Mutating a nanobody against a Thermofilum pendens protein

The target is the dinitrogenase iron-molybdenum cofactor biosynthesis domain-containing protein from Thermofilum pendens.

Target sequence: MKVLVPAVRVNDSLLLAPSADVCPLYAVYELEKGGFKLVKVVASRGSGSSALREAVESERPDIVIVPEAAEVRELEMLGVGVCRSRELEVEKALRELGGTPP

Starting nanobody, numbered sequentially along its chain: QVQLVESGGGLVQAGGSLRLSCAASGRTSSIRRVGWFRQAPGKERDIVAAITASDGSTYYADSVKGRFTISRDNAKNTVYLQMNSLKPEDTAVYYCNAKYLGPSGRYLLSSWGQGTQVTVSS

Computed backbone of the complex, before any changes:
Amino acid sequence: MKVLVPAVRVNDSLLLAPSADVCPLYAVYELEKGGFKLVKVVASRGSGSSALREAVESERPDIVIVPEAAEVRELEMLGVGVCRSRELEVEKALRELGGTPP
Amino acid sequence: QVQLVESGGGLVQAGGSLRLSCAASGRTSSIRRVGWFRQAPGKERDIVAAITASDGSTYYADSVKGRFTISRDNAKNTVYLQMNSLKPEDTAVYYCNAKYLGPSGRYLLSSWGQGTQVTVSS
């Protein structure tokens, strides 16, 4: 399962960005039974169009993780799966998602 | 999981009408939203219309408002896109998409059909 995460790098950690469209980067993970692997980190390219849309079209993820309070209107237009998380750290949000049976 | 099969595409003259069908199978009771998207040659895949399972509310892209109507038949697990007053710029591959609850009910997964070609001649 391919996971896209709008993120901010703080020291050696990735945190969930408060906005999925206004974020410095997107982290791409592969999620399998009991684990996850960082595949790549891409810079956000928010220009005249949605940076989230560009990332989703480019990476074709199965699901996007966003903060619980994040605006999801753009995601409704993209046909991608959505997971809302209260976690601050990307890896904690991934463990939360990976702990849910498929 | 949810599988989707589109049908009803074809060649039609400008001003004509066409009705697309999206038949769902599998865990169909978990479907929360169904959408139609289209991709013209050299363009990105864009949303056309969507319908929400819980309340039947609809969305339409500005380019199709007043011409296209999305509807559903829950007994047949099928969503329709009625396309009227077709224009050459409506030519695209049309895809059905469903967002459905994962097994835990805590997140949404998505599924895509293979697509159906619509060609509108002038």

All structures and binding effects described here were computed, and none has been tested by experiment.

Trial 1. The nanobody's tyrosine 59, a CDR2 residue resting against the target's Met77, was mutated to leucine. The predicted effect was negative. No reliable pose emerged, so the smaller leucine may have been a poor substitute for an aromatic ring beside methionine.

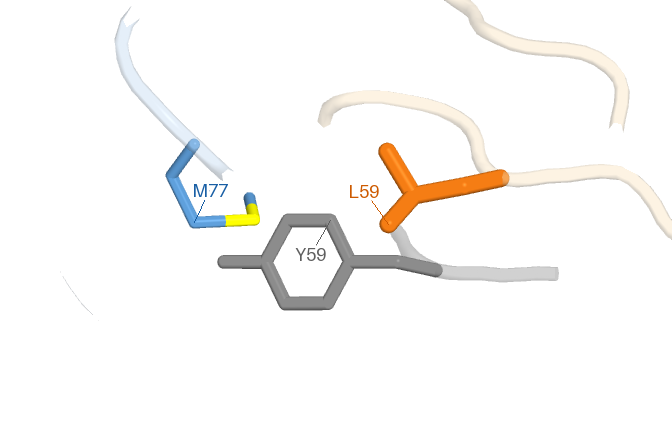
Tyrosine 59 to leucine near target Met77, with the old side chain in gray, the new one in orange and the target in blue. Dashes in these pictures mark polar contacts in a single prediction; the text counts only contacts that most of the models share.

Trial 2. Two CDR3 mutations came together: proline 103 to lysine and leucine 108 to glutamate. Pro103 had lain against target Pro102, and Leu108 had shared a backbone hydrogen bond with target Val82. The predicted effect was neutral, and neither was kept. Lys103 only grazed Pro102, while the nanobody's Arg33 gained a salt bridge to target Glu76. Glu108 retained the backbone bond, which needs no particular side chain.

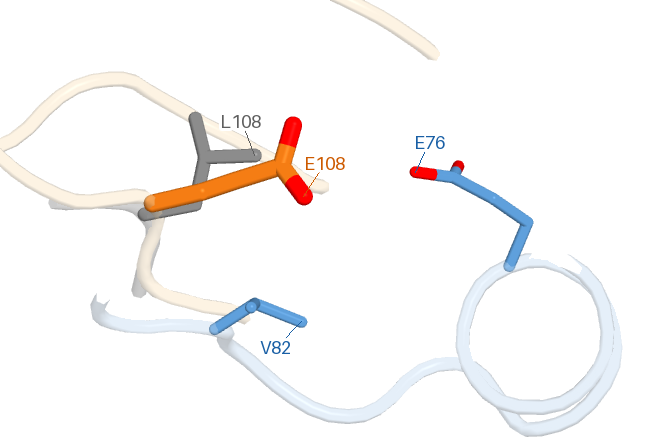
Leucine 108 to glutamate, with target Glu76 and Val82.

Trial 3. In CDR3, lysine 99 became tryptophan and serine 104 became asparagine. Lys99 had hydrogen-bonded to the backbone of target Leu75 and Val80 and pressed against Gly79 and Val80; Ser104 had touched target Thr100. The pair underperformed in silico and gave no dependable pose. Added bulk at either site could have been responsible.

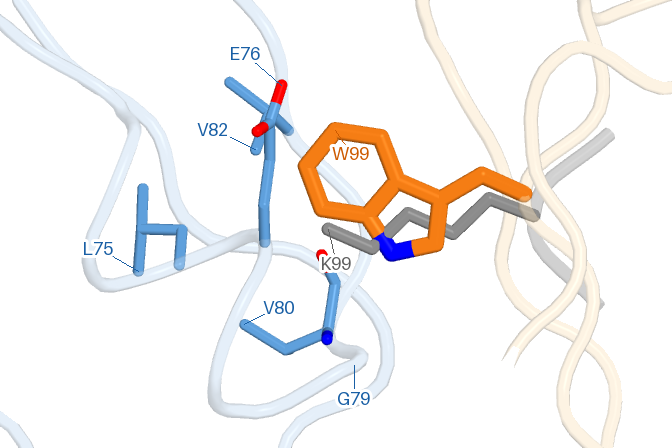
Lysine 99 to tryptophan, with target Leu75, Glu76, Gly79, Val80 and Val82.

Trial 4. Proline 103, which lay against target Pro102, was changed to isoleucine. The modelled interface deteriorated sharply, leaving no trustworthy pose. A side chain branched close to the backbone may have suited this part of the loop poorly.

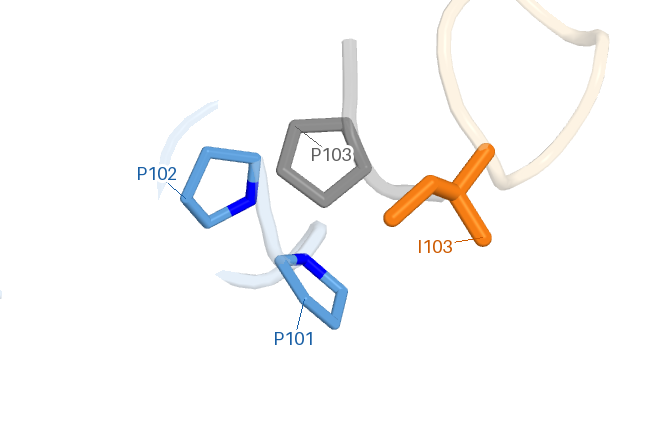
Proline 103 to isoleucine, with target Pro101 and Pro102.

Trial 5. Lysine 99 to leucine replaced the residue bonded to the backbone of target Leu75 and Val80. This variant outperformed the start in silico and became the working design. Leu99 nestled against target Glu76 and Gly79, probably sparing the cost of burying a charge. The nanobody's Arg106 gained a backbone hydrogen bond with target Arg84, although its Tyr107 lost contact with target Ile63 and its Asp46 approached the similarly charged target Glu57.

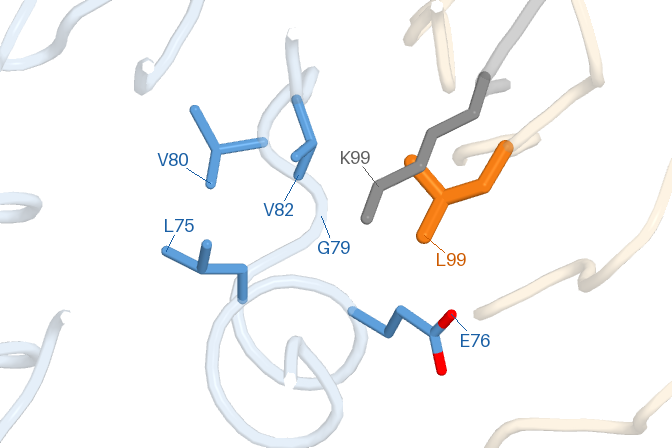
Lysine 99 to leucine, with target Leu75, Glu76, Gly79, Val80 and Val82.

Trial 6. Glycine 102 to isoleucine altered a CDR3 residue with no lasting target contact. The predicted effect was negative. Isoleucine made no steady contact either, so any explanation probably lies within the loop, which may need glycine's flexibility.

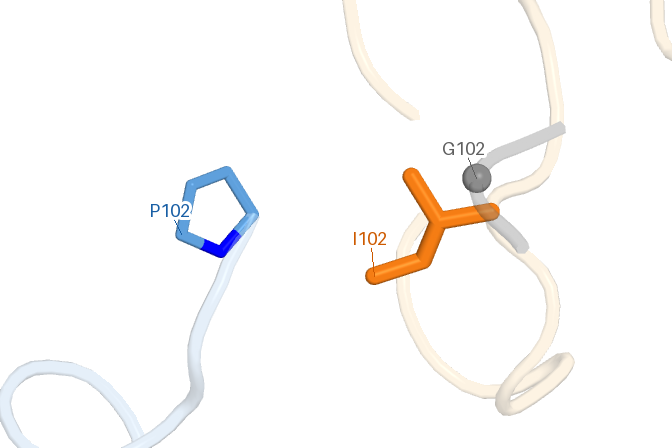
Glycine 102 to isoleucine, with the target's Pro102.

Trial 7. Proline 103, which had no persistent target contact in the working design, was mutated to lysine. The modelled interface improved, and the mutation was carried forward. Lys103 formed a backbone hydrogen bond with target Pro102. Unlike proline, lysine has a backbone NH to donate, which may have helped, though the isoleucine result showed that this alone was insufficient.

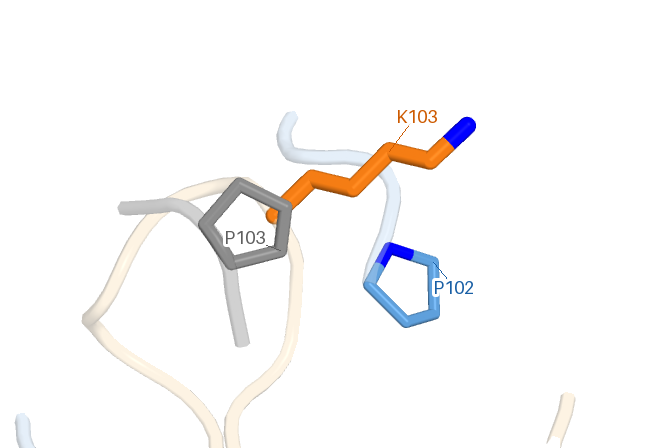
Proline 103 to lysine, with target Pro102.

Trial 8. Arginine 33 to lysine, in CDR1, was combined with leucine 101 to serine, in CDR3. Arg33 had only brushed target Met77, and Leu101 had no steady contact. The predicted effect was positive, and both joined the working design. Lys33 formed a salt bridge with target Glu76, while Ser101 stayed free of the target. The charge pair was a plausible contributor, but neither mutation was tested alone.

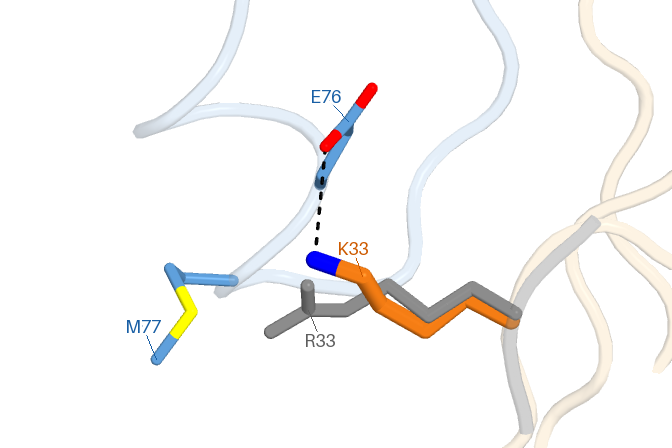
Arginine 33 to lysine, with target Glu76 and Met77.

Trial 9. Arginine 106 in CDR3 was changed to tyrosine. It had formed a salt bridge with target Glu96 and a backbone bond with Arg84, while lying near the positive Arg86. The variant underperformed in silico. Tyr106 kept the backbone bond, leaned on target Arg84 and Glu68, and hydrogen-bonded to the latter. These gains apparently could not offset losing the salt bridge and the bond from Lys103 to target Pro102.

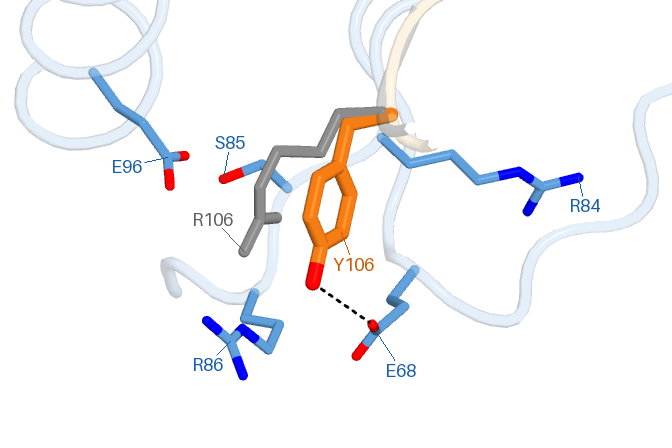
Arginine 106 to tyrosine, with target Glu68, Arg84, Arg86 and Glu96.

Trial 10. Tyrosine 107 to glutamate changed a CDR3 residue that lay against target Ile63, Cys83, Leu97, Thr100 and Pro102 and hydrogen-bonded to the backbone of Leu97 and Thr100. The predicted effect was strongly negative, with no credible pose. This largely nonpolar site probably needed the ring and disfavored a charge.

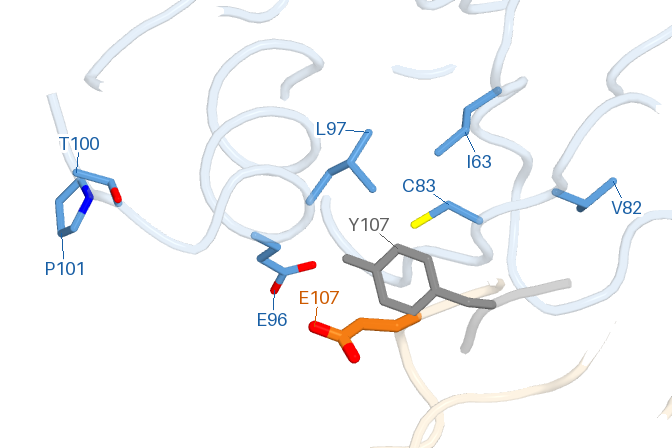
Tyrosine 107 to glutamate, with target Ile63, Cys83, Leu97 and Thr100.

Trial 11. Leucine 99 to glutamine accompanied tyrosine 107 to methionine. Leu99 had touched target Glu76 and Gly79, and Tyr107 had filled the site around target Cys83 and Leu97. The modelled interface deteriorated. The nanobody adopted a different pose, with Gln99 hydrogen-bonded to target Glu76 and Met107 against target Ser85, Glu87, Ala93 and Glu96. Losing the aromatic anchor may have allowed the shift, though the two effects could not be separated.

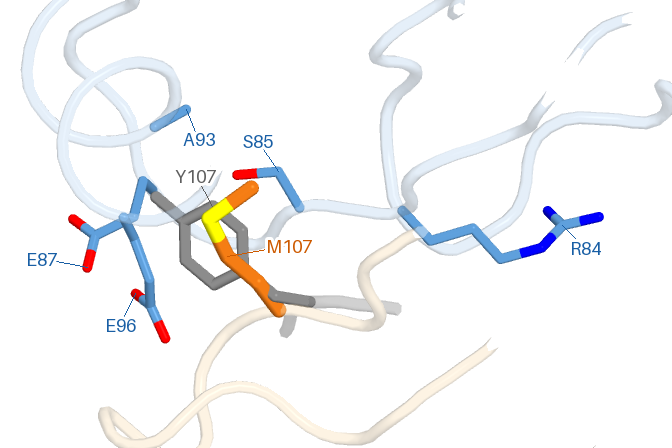
Tyrosine 107 to methionine, with the old binder overlaid on the new pose near target Ser85, Glu87, Ala93 and Glu96.

Trial 12. Serine 104 became arginine, and serine 110, also in CDR3, became phenylalanine. Ser104 had skimmed target Thr100; Ser110 had touched target Val80 and hydrogen-bonded to the Gly79 backbone. The pair underperformed badly in silico and yielded no convincing pose. Both side chains were much larger, so either could have crowded the interface.

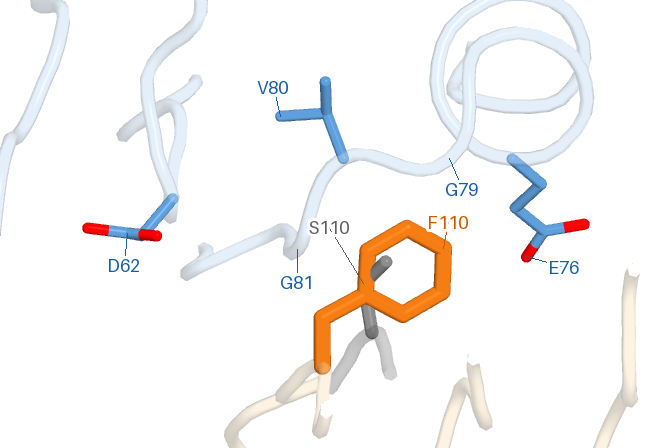
Serine 110 to phenylalanine, with target Asp62, Glu76, Gly79, Val80 and Gly81.

Trial 13. Leucine 109, a CDR3 residue against target Pro102, was mutated to isoleucine. The predicted effect was negative. Ile109 still reached Pro102, but the nanobody's Lys103 lost its bond to that residue, and its Glu44 left target Glu57. The different branching may have nudged the loop out of place.

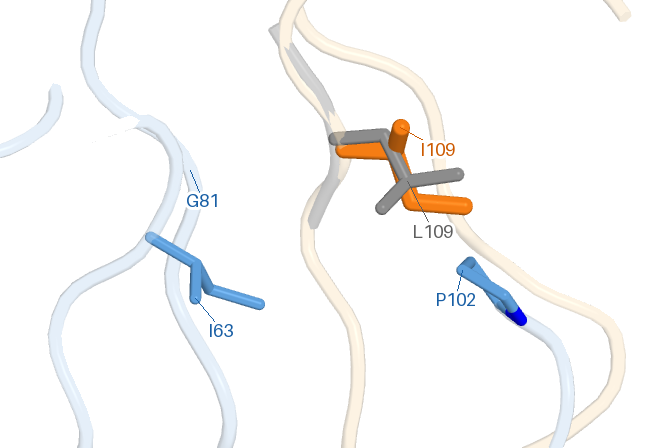
Leucine 109 to isoleucine, with target Ile63, Gly81 and Pro102.

Trial 14. Serine 110 to phenylalanine was tried alone, replacing the hydroxyl group beside target Gly79 and Val80. The modelled interface deteriorated severely, and no reliable pose was found. This mutation was therefore damaging by itself, probably because a large ring could neither fit so near the target backbone nor supply serine's hydrogen bond.

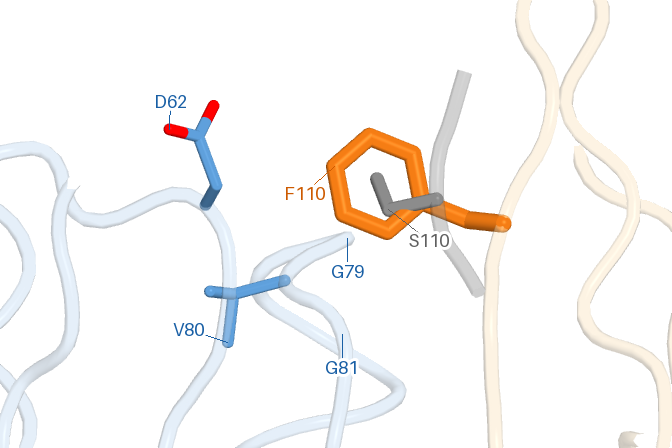
Serine 110 to phenylalanine, with target Asp62, Gly79, Val80 and Gly81.

Trial 15. Leucine 109 to serine shortened the side chain touching target Pro102. The variant underperformed by a wide margin in silico. Ser109 made only glancing contact with target Gly81, and the hydrogen bonds from Lys103 to target Pro102 and from Tyr107 to target Thr100 disappeared. Leucine's size and shape seemed to support these neighboring contacts.

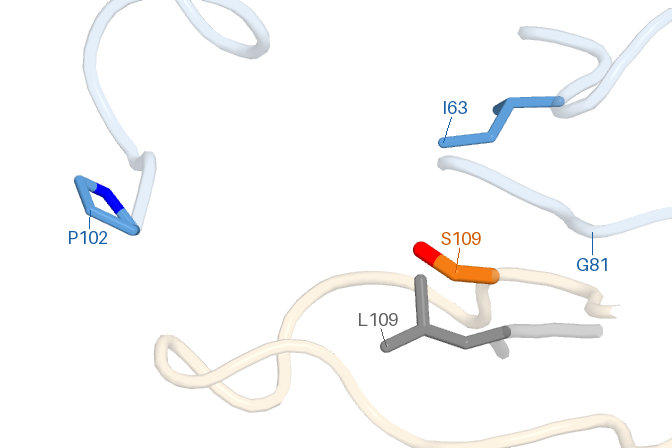
Leucine 109 to serine, with target Ile63, Gly81 and Pro102.

Trial 16. Tyrosine 59 to arginine was paired with serine 104 to arginine. The old residues had rested on target Met77 and grazed target Thr100, respectively. The predicted effect was strongly negative. Each arginine lay against the same partner, but the nanobody's Asn97 lost its hydrogen bond to target Gly79, while its Glu44 and Arg45 parted from target Glu57 and Arg60. Either long, charged side chain might have disturbed the fit.

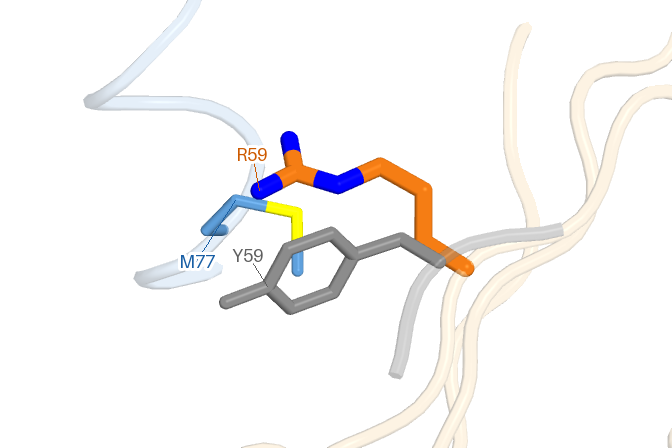
Tyrosine 59 to arginine, with target Met77.

Trial 17. Lysine 103, bonded through its backbone to target Pro102, was changed to arginine. The modelled interface was about as good as before, and lysine stayed. Arg103 preserved the bond and added some packing against Pro102, suggesting that either long, basic residue could serve.

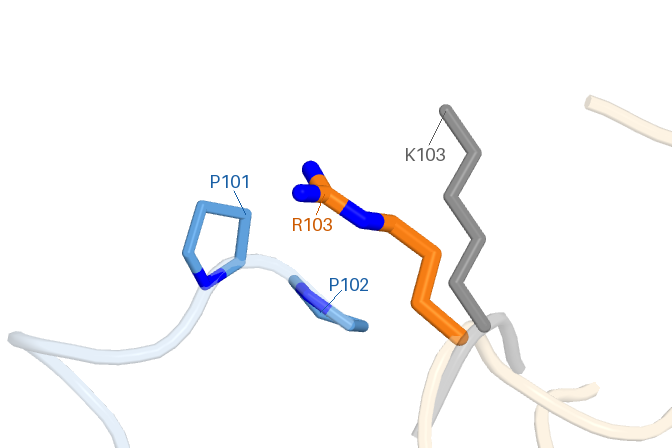
Lysine 103 to arginine, with target Pro101 and Pro102.

Trial 18. Serine 104 to tryptophan enlarged a residue in slight contact with target Thr100. The modelled interface deteriorated greatly. Trp104 settled against Thr100, and Tyr107 gained a hydrogen bond to the target's Pro101 backbone. However, Tyr107 left target Leu97, and both Lys103 and Leu109 lost their contacts with target Pro102. The bulky ring probably distorted the loop's fit.

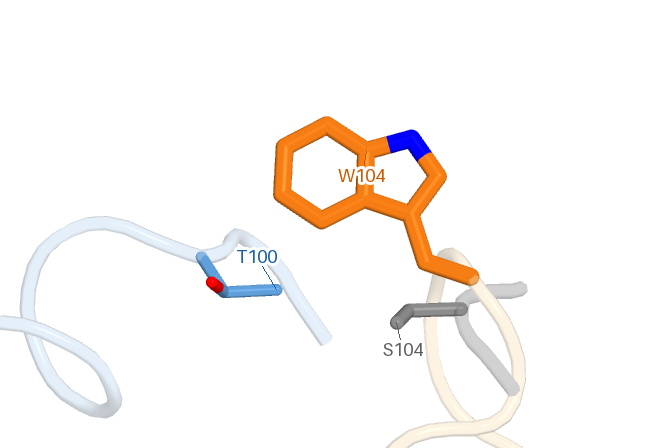
Serine 104 to tryptophan, with target Thr100.

Trial 19. Asparagine 97 in CDR3, which touched target Gly79 and hydrogen-bonded to its backbone, was mutated to serine. The predicted effect was large and negative. Ser97 scarcely reached Gly79, and the nanobody's Ser110 lost contact with target Val80. Serine was probably too short to maintain the hydrogen bond.

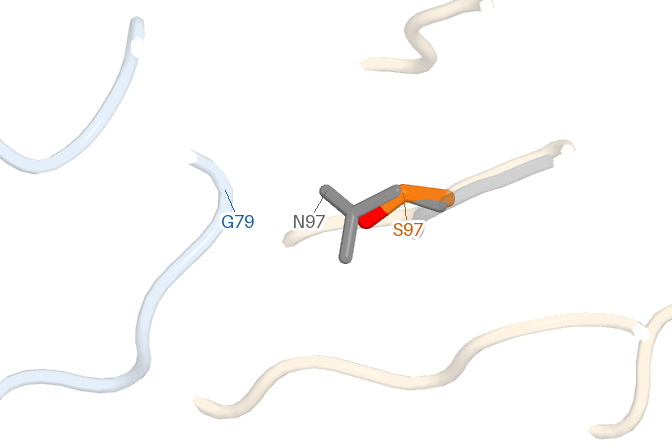
Asparagine 97 to serine, with target Gly79.

The best design overall was the working design from trial 8. It carried arginine 33 to lysine, lysine 99 to leucine, leucine 101 to serine and proline 103 to lysine. It far outperformed the start in silico, and its interface was predicted with confidence.

Final sequence: QVQLVESGGGLVQAGGSLRLSCAASGRTSSIRKVGWFRQAPGKERDIVAAITASDGSTYYADSVKGRFTISRDNAKNTVYLQMNSLKPEDTAVYYCNALYSGKSGRYLLSSWGQGTQVTVSS

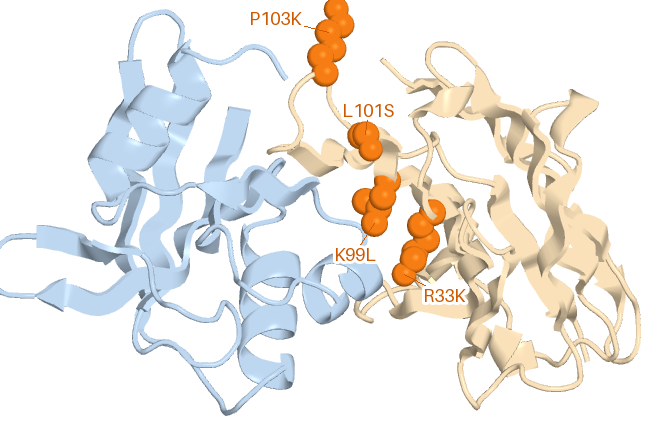
The final complex, with the target in pale blue, the nanobody in pale orange and the mutated side chains as orange spheres.

The predictions favored a close fit to the target's stretch from Glu76 to Val82. The nanobody's Asn97 and small Ser110 hydrogen-bonded to the Gly79 backbone, with nonpolar Leu99 alongside. Its Tyr59, Phe37 and Ile47 covered target Met77, and its Trp112 rested on Gly79. At the second main site, the predictions favored tyrosine at nanobody position 107 against target Ile63, Cys83 and Leu97, with leucine at 109 and lysine or arginine at 103 meeting target Pro102. Backbone bonds to target Val82 and Arg84 added support, as did salt bridges from the nanobody's Lys33 and Arg106 to target Glu76 and Glu96.

The predictions argued against bulk at nanobody positions 104 and 110, isoleucine at 102, 103 or 109, shortening Asn97 or Leu109, and replacing Tyr59, Arg106 or Tyr107.